The starting design is a 116-residue nanobody against a bacterial acylphosphatase, and it sits across a helix and a neighbouring strand of the target. All structures and binding changes here come from a computer's assessment of predicted interfaces, not from measurement.

Target sequence: MIKAMHFLITGLVQGVGFRYATREKAQQLGICGWVKNRADGRVELWAEGNAVALDQLTIWLQQGPPAARVDHVTIERADIKQYTEFQIKELT

Starting nanobody: QLQLVESGGGLVQAGGSMRLSCAASGTFSIYWMGWHRQAPGKQRELVAKILNKATIYDDSVKGRFTISRDNTKNTVYLQMNSLKVEDTAVYYCAATLIQDLDQEYWGQGTQVTVSS

This is the structural model for those sequences.
């Protein structure tokens, strides 16, 4: 069963390759959605996948790429949007 | 086998604060740990859960409740602020195995009653 989760990643998470690494990890896990930087310094992502894949992504996001320092991951359950790929978003 | 024991419930006036504790026996680091609540005549609903640095909150408690964990005491806490009469329920500590979401462990529950 596919679920949707919305994530906000707090820490030193911009300018460290976070969005690229997240897309790579999401693709490995079969997760669709998107990731973007926020103006407030956080990374925001939307992920759609099965429960195991989303848990594995959640575990990975708490570390991120080597240059990142992840302080906190805030998660909200969300309604499926049926994304078919995982993309890096630059614009609203 | 994981055993969960809640404490900290009781009676509190609206606007007040209360902290719930859940002591776990056994390995705890591989579980989503959290709190659910059940008001009379309603289904049990998720309040909050935590896996290390990751947290999920129900919208009805966001900004008012904080979940945290102390790995050295094998304990999960729910700090409840700005309590409302609608928060009255039996609160259950729960643990869900990360790799097997069908495997859940439940505490016995602790009553929280918010009076106006």
């Amino acid at each position: 069963m596919i679920k949707a989760m919305h994530f906000l990643i707090t820490g030193l998470v911009q300018g460290v390759g976070f969005r690229y690494a997240t897309r790579e990890k999401a693709q490995q896990l079969g997760i669709c959605g998107w990731v973007k930087n926020r103006a407030d310094g956080r990374v925001e992502l939307w992920a759609e996948g099965n429960a195991v894949a989303l848990d594995q992504l959640t575990i990975w996001l708490q570390q991120g790429p080597p240059a990142a320092r992840v302080d906190h991951v805030t998660i909200e359950r969300a309604d499926i949007k049926q994304y078919t790929e995982f993309q890096i978003k630059e614009l609203t | 086998q994981l055993q969960l024991v809640e404490s900290g419930g009781g009676l509190v006036q609206a606007g007040g604060s209360m902290r719930l504790s859940c002591a776990a026996s056994g390995t705890f680091s591989i579980y989503w740990m959290g709190w659910h609540r059940q008001a009379p005549g309603k289904q049990r609903e998720l309040v909050a859960k935590i896996l290390n640095k990751a947290t999920i909150y129900d919208d009805s408690v966001k900004g008012r409740f904080t979940i945290s964990r102390d790995n050295t005491k094998n304990t999960v806490y729910l700090q409840m602020n700005s309590l409302k009469v609608e928060d009255t329920a039996v609160y259950y500590c729960a643990a869900t195995l990360i790799q097997d979401l069908d495997q859940e462990y439940w505490g016995q529950g602790t009553q929280v009653t918010v009076s106006s």

Numbering is sequential along each chain, with no antibody scheme, and residues belong to the binder unless marked as the target's.

CDR2 pairs with the strand through backbone hydrogen bonds, from K53 to target V73 and from T55 to target V73 and I75. K53 also hydrogen bonds to the backbone of target Q62 and V70, and T55 to target H72, while A54 and I56 add packing. On the helix, W32 hydrogen bonds to target D55 and leans on target T58, and I98 rests against target D55. In the framework, K62 forms a salt bridge with target E76, which also has the like-charged D59 nearby. This design is the first baseline.

## Mutant 1: A54W, T55M

Honestly, the A54W/T55M mutant looks like a big step backward in the prediction. In the baseline, A54 tucks against target Q62 and V73, and T55 hydrogen bonds to target H72. The mutant cannot be placed reliably. Tryptophan may be too bulky and methionine has no hydroxyl, but the effects can't be separated.

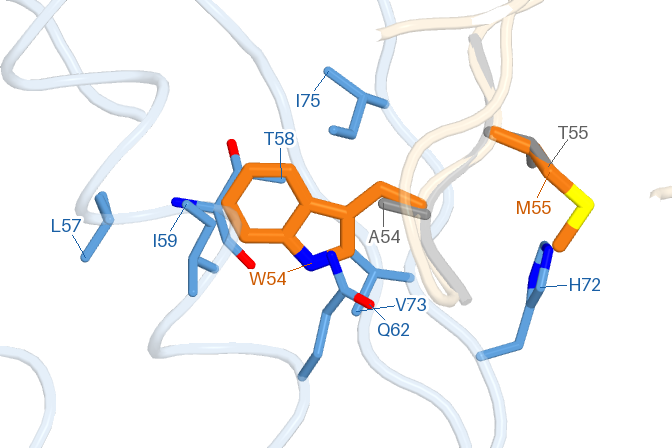
A54W and T55M overlaid on the baseline pose near target Q62, H72 and V73, with old side chains gray, new ones orange and target residues blue. Throughout, dashed lines are the polar contacts of just the one model drawn; some don't hold up in repeat predictions, and the text doesn't count them.

## Mutant 2: K53Y, T55M

According to the prediction, K53Y with T55M makes the binder far worse at holding the target. No trustworthy binding arrangement emerges. Both replacements remove side chains that hydrogen bond around the paired strand, which may leave CDR2 poorly anchored.

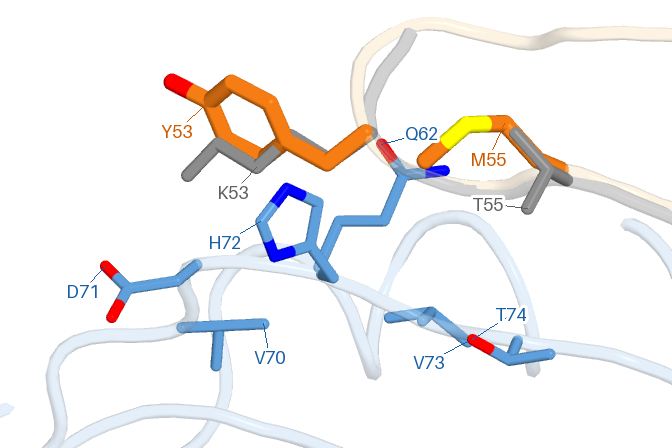
K53Y and T55M beside target Q62, V70 and H72.

## Mutant 3: N52H, K53T, T55E

Model output for N52H, K53T and T55E: severely impaired binding. N52 only grazes target Q62 in the baseline, whereas K53 and T55 are closely engaged. The mutant's position is too uncertain to inspect, though threonine is probably too short to reach the target backbone as lysine does.

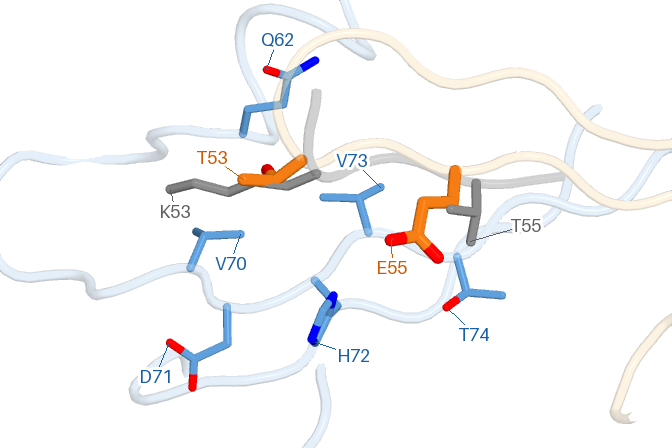
K53T and T55E with target Q62 and the target strand from V70 to T74.

## Mutant 4: I98P

The I98P variant is predicted to engage the target about as strongly as the baseline. Proline lies against target D55 just as isoleucine does, so either compact, nonpolar side chain seems to serve at this CDR3 position. The baseline stays.

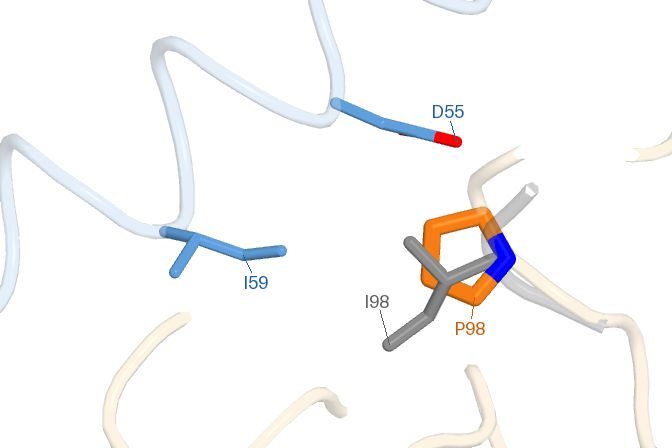
I98P next to target D55 and I59.

## Mutant 5: K53I, A54N, I98Y

The K53I/A54N/I98Y mutant looks like a major step backward as modelled, with no dependable placement on the target. Isoleucine cannot make lysine's side-chain hydrogen bonds, asparagine adds polar bulk beside target V73, and tyrosine brings a large ring toward the helix. Any of these could contribute.

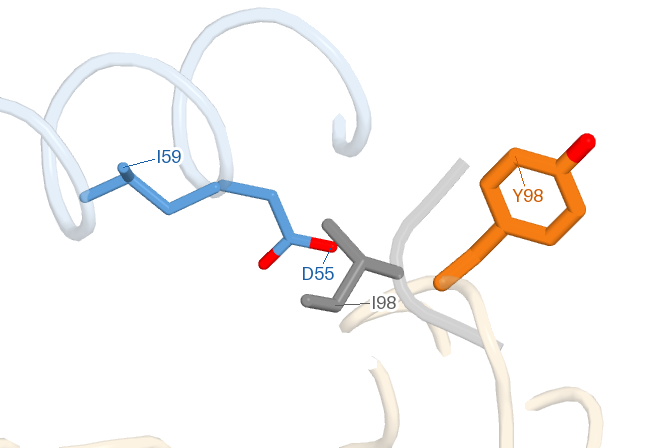
I98Y overlaid on the baseline pose beside target D55 and I59.

## Mutant 6: Q99G

According to the prediction, Q99G makes the binder better at holding the target. Q99 has no consistent partner, but the G99 backbone hydrogen bonds to target D55. Glycine tolerates backbone angles that other residues avoid, which may let CDR3 settle against the helix. Elsewhere, D58 gains a salt bridge with target R77. This becomes the baseline.

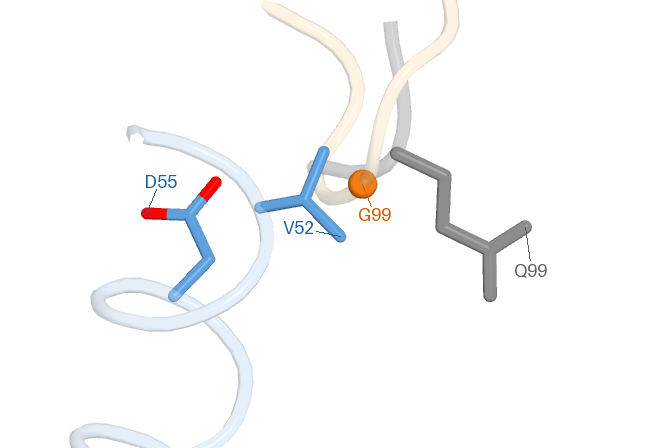
Q99G near target V52 and D55.

## Mutant 7: I56E

Model output for I56E: essentially unaltered binding. Glutamate keeps isoleucine's contact with target I75, presumably through the nonpolar stem of its side chain, and W32 now touches that residue too. The new charge finds no salt bridge, and the replacement is not kept.

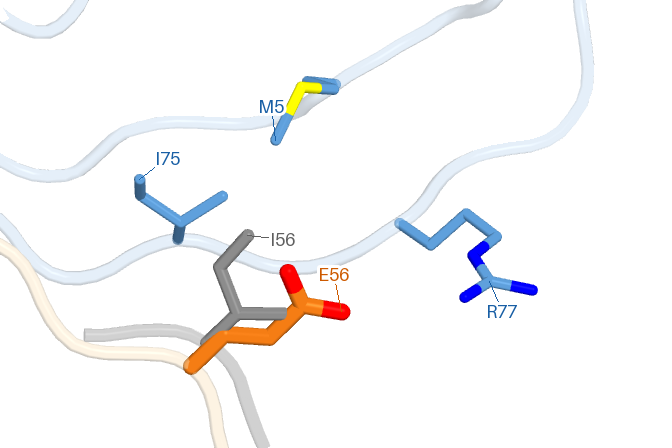
I56E among target M5, I75 and R77.

## Mutant 8: W32K, D58E

The W32K/D58E variant is expected to engage the target far less strongly than the baseline. K32 forms a salt bridge with target D55 but loses tryptophan's packing against target T58. E58 only brushes target R77, giving up that salt bridge, although I56 now reaches the arginine. The new charge pair apparently cannot cover the losses, and either replacement could be responsible.

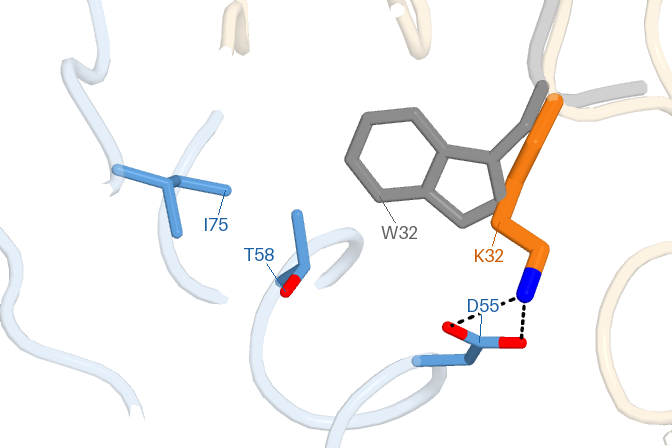
W32K with target D55, T58 and I75.

## Mutant 9: I56E, I98P, Q103V

Honestly, the modelled I56E/I98P/Q103V mutant looks like a step backward. E56 still meets target I75, P98 keeps the baseline's contact with target I59 and adds target D55, and position 103 stays off the interface. These contacts don't explain the drop. I56E and I98P each look neutral alone, but that cannot convict Q103V, since the combination may matter.

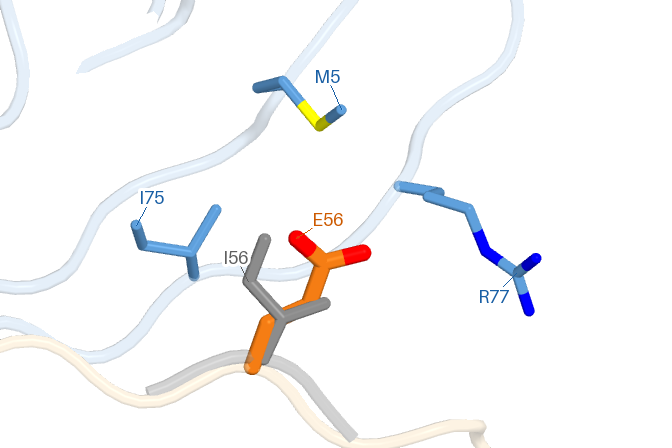
I56E alongside target M5, I75 and R77.

## Mutant 10: I98V, G99A

According to the prediction, I98V with G99A makes the binder worse at holding the target. V98 trades target I59 for target A51, V52 and D55, while A99 retains the backbone hydrogen bond to target D55. D100 picks up target K3, but the bridge from D58 to target R77 disappears. A subtly different seating of CDR3 may be the cost.

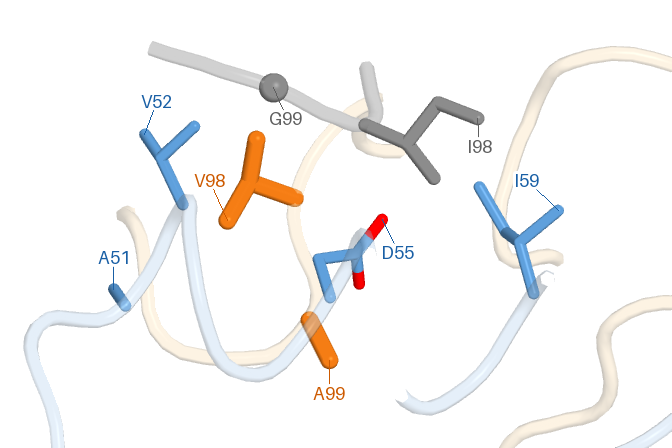
I98V and G99A with target A51, V52, D55 and I59.

## Mutant 11: I56L, T96R

Model output for I56L and T96R: improved binding. T96 makes no lasting contact, whereas the longer, positive R96 reaches target D55 for a salt bridge. L56 keeps the packing against target I75, joined by W32, while K53 stops resting on target Q62. The salt bridge is a plausible explanation, though neither replacement is tested alone. Both enter the baseline.

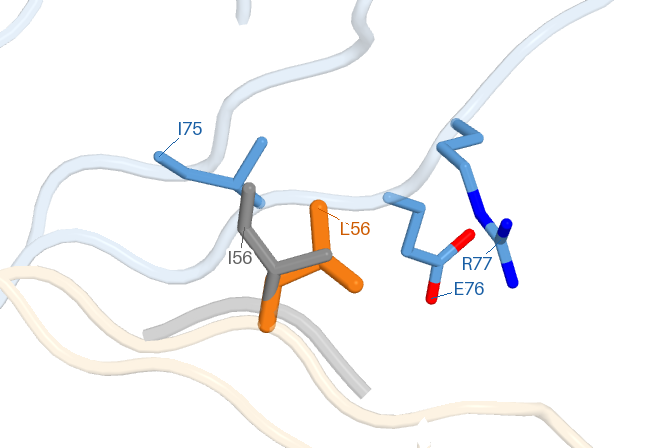
I56L beside target I75, E76 and R77.

## Mutant 12: A54Q

The A54Q variant is predicted to engage the target far less strongly than the baseline. Alanine's methyl group sits against target V73, and with glutamine there is no reliable docking arrangement. This single replacement suggests that the space between strand and helix needs a small side chain, consistent with the mutants containing A54W and A54N.

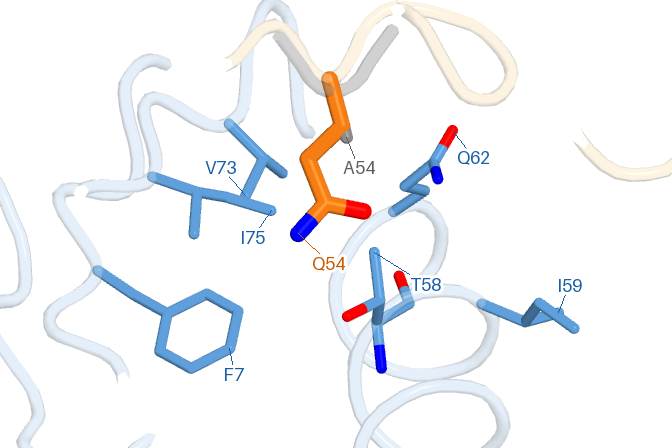
A54Q overlaid on the baseline pose among target T58, I59, Q62, V73 and I75.

## Mutant 13: F28I, I98P, D102S

The F28I/I98P/D102S mutant looks like an improvement in the prediction. P98 touches target D55 as well as target I59, and positions 28 and 102 have no regular partner before or after. Elsewhere, L101 settles against target V52, and K53 against target Q62 and D71. Loop shape may be responsible, but proline can't take the credit, being neutral in mutant 4 and part of a loss in mutant 9. All three replacements are carried forward.

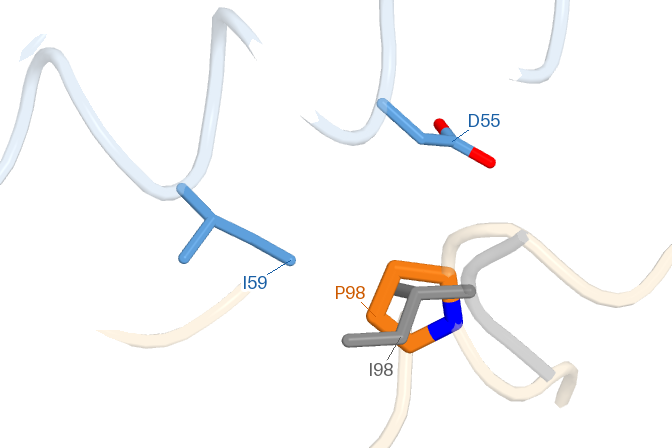
I98P alongside target D55 and I59.

## Mutant 14: T55F, P98F

According to the prediction, T55F with P98F makes the binder much worse at holding the target. F55 preserves the backbone pairing and lies against target H72 and T74, but loses the hydrogen bond to the histidine. F98 keeps proline's partners. Some new packing appears elsewhere, while K53 leaves target D71 and L101 leaves target V52. The missing hydroxyl, the added bulk or both may be to blame.

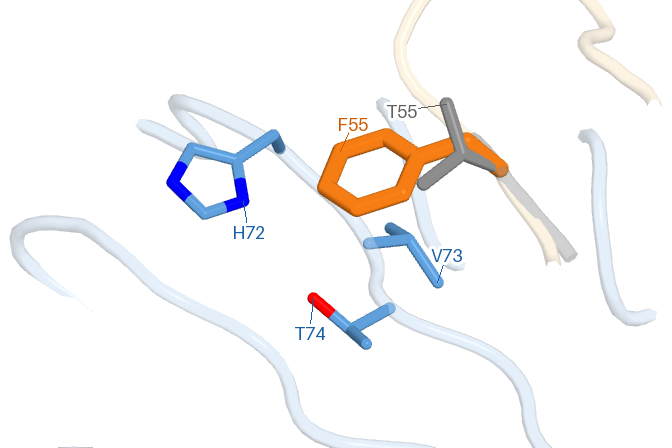
T55F with target H72, V73 and T74.

## Mutant 15: I30T, M33V, Q103K

Model output for I30T, M33V and Q103K: binding about unchanged. None of these CDR1 and CDR3 positions makes sustained contact with the target in either form, which probably explains the tolerance. The baseline stays.

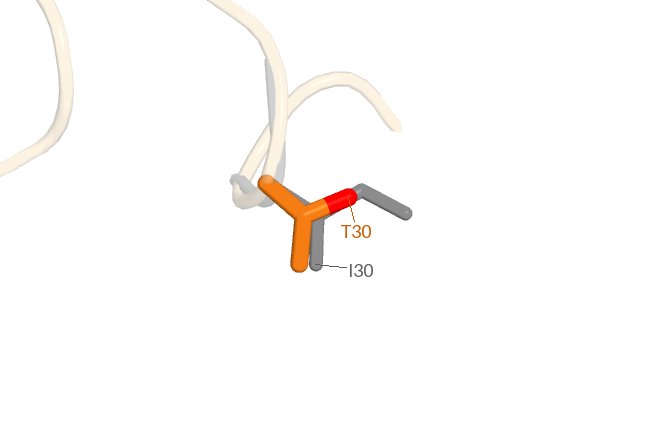
I30T, with no target residue close enough to draw.

## Mutant 16: M33V, Q103K

The M33V/Q103K variant is computed to engage the target about as strongly as the baseline. Both side chains again stay out of the interface. N52 gains a hydrogen bond to target Q62 with no evident benefit, and neither replacement is kept.

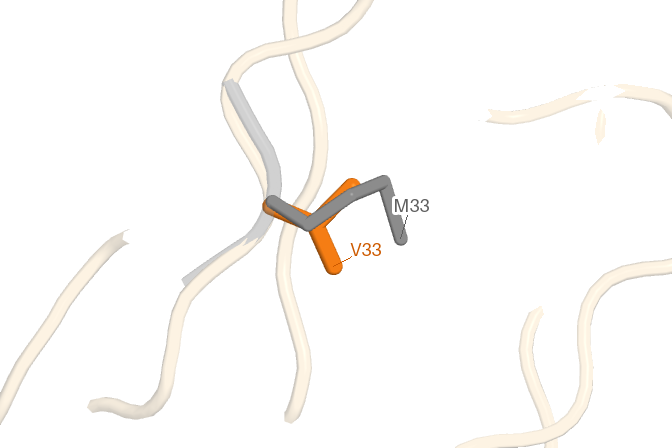
M33V, with no target residue within drawing range.

## Mutant 17: K53H, A54V

Honestly, the K53H/A54V mutant looks like a large step backward in the model, which cannot settle on how it binds. Histidine may fall short of the backbone of target Q62 and V70, and branched valine may crowd target V73 where alanine fits. Both ideas agree with earlier mutants, but this pair doesn't distinguish them.

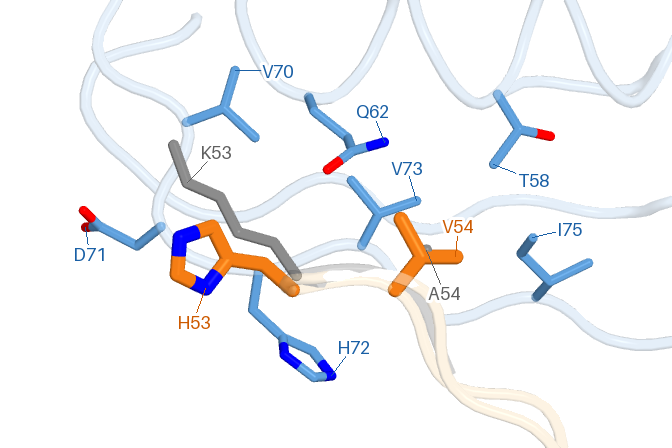
K53H and A54V near target Q62, V70, H72 and V73.

## Mutant 18: K53G, D58G

According to the prediction, K53G with D58G leaves the binder far worse at holding the target. G53 keeps the hydrogen bonds made by its own backbone, but lysine's packing and its reach to the backbone of target Q62 and V70 are gone. G58 loses the bridge to target R77, and W32 and L101 shed some packing. Backbone pairing alone appears insufficient.

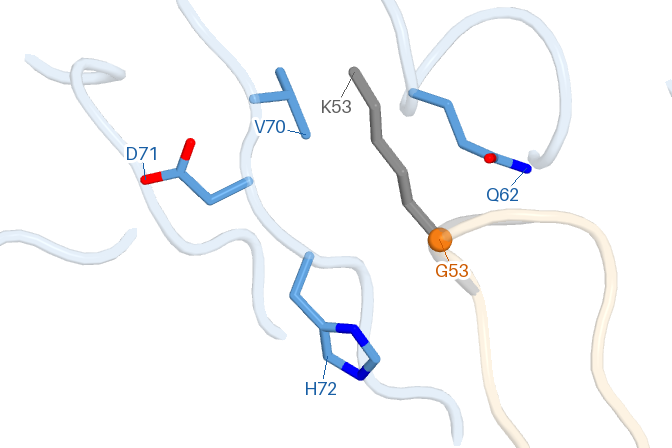
K53G with target Q62, V70, D71 and H72.

## Mutant 19: L51I, R96P

Model output for L51I and R96P: greatly impaired binding. I51 keeps its backbone hydrogen bond to target Q62 and adds packing along the helix, but P96 loses the salt bridge to target D55. The binder shifts: K49 now pairs with that aspartate, W32 leaves target T58 and I75, and K53 loses its bond to the target Q62 backbone. The new contacts apparently don't compensate, and proline may also distort the base of CDR3.

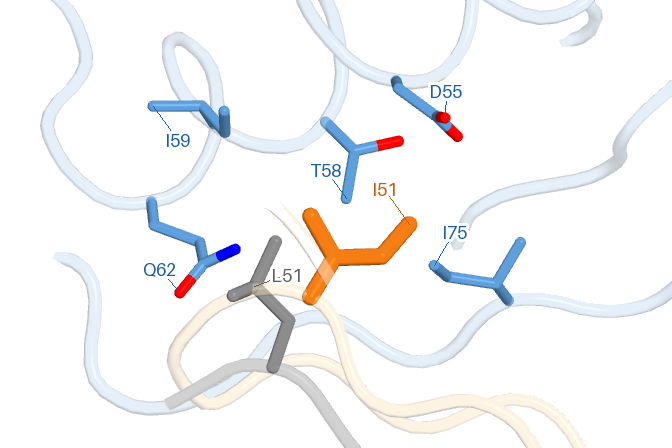
L51I beside target D55, T58, I59 and Q62.

## What this target wants

The best design is mutant 13, which carries F28I, I56L, T96R, I98P, Q99G and D102S. It is predicted to bind far better than the start, with a confidently modelled interface.

Final nanobody: QLQLVESGGGLVQAGGSMRLSCAASGTISIYWMGWHRQAPGKQRELVAKILNKATLYDDSVKGRFTISRDNTKNTVYLQMNSLKVEDTAVYYCAARLPGDLSQEYWGQGTQVTVSS

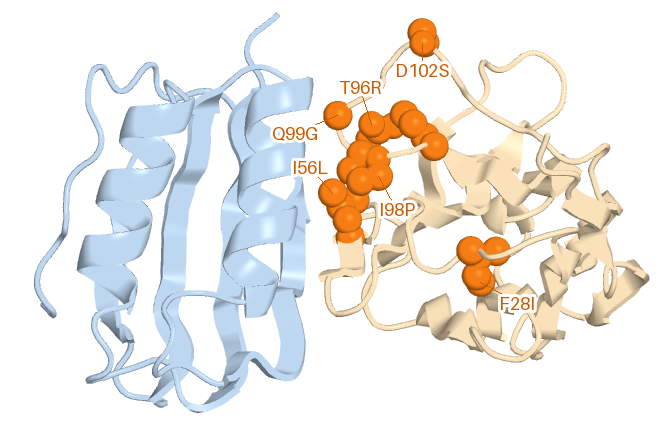
The whole final complex, with the target pale blue, the binder pale orange and side chains that differ from the start as orange spheres.

The predictions favor a CDR2 that pairs its backbone with target V73 and I75. It works best with a long hydrogen bond donor, lysine, at 53, a small alanine at 54, and threonine's hydroxyl at 55 for target H72. Only position 54 is tested alone, so the other two preferences are less certain. Position 56 is more forgiving, with leucine finally resting on target M5 and I75, while the acidic D58 and basic K62 complement target R77 and E76.

On the helix, the favored design surrounds target D55 with a hydrogen bond from the aromatic W32, a salt bridge from R96 and a backbone hydrogen bond from the flexible G99. Nonpolar packing completes the patch, with the compact P98 on target I59 and L101 on target A51 and V52.

The predictions argue against enlarging position 54, and against combinations that remove the side-chain bonds of W32, K53, T55, D58 or R96 or put an aromatic ring at 98. Extra contacts elsewhere do not make up for those losses in any of these modelled mutants.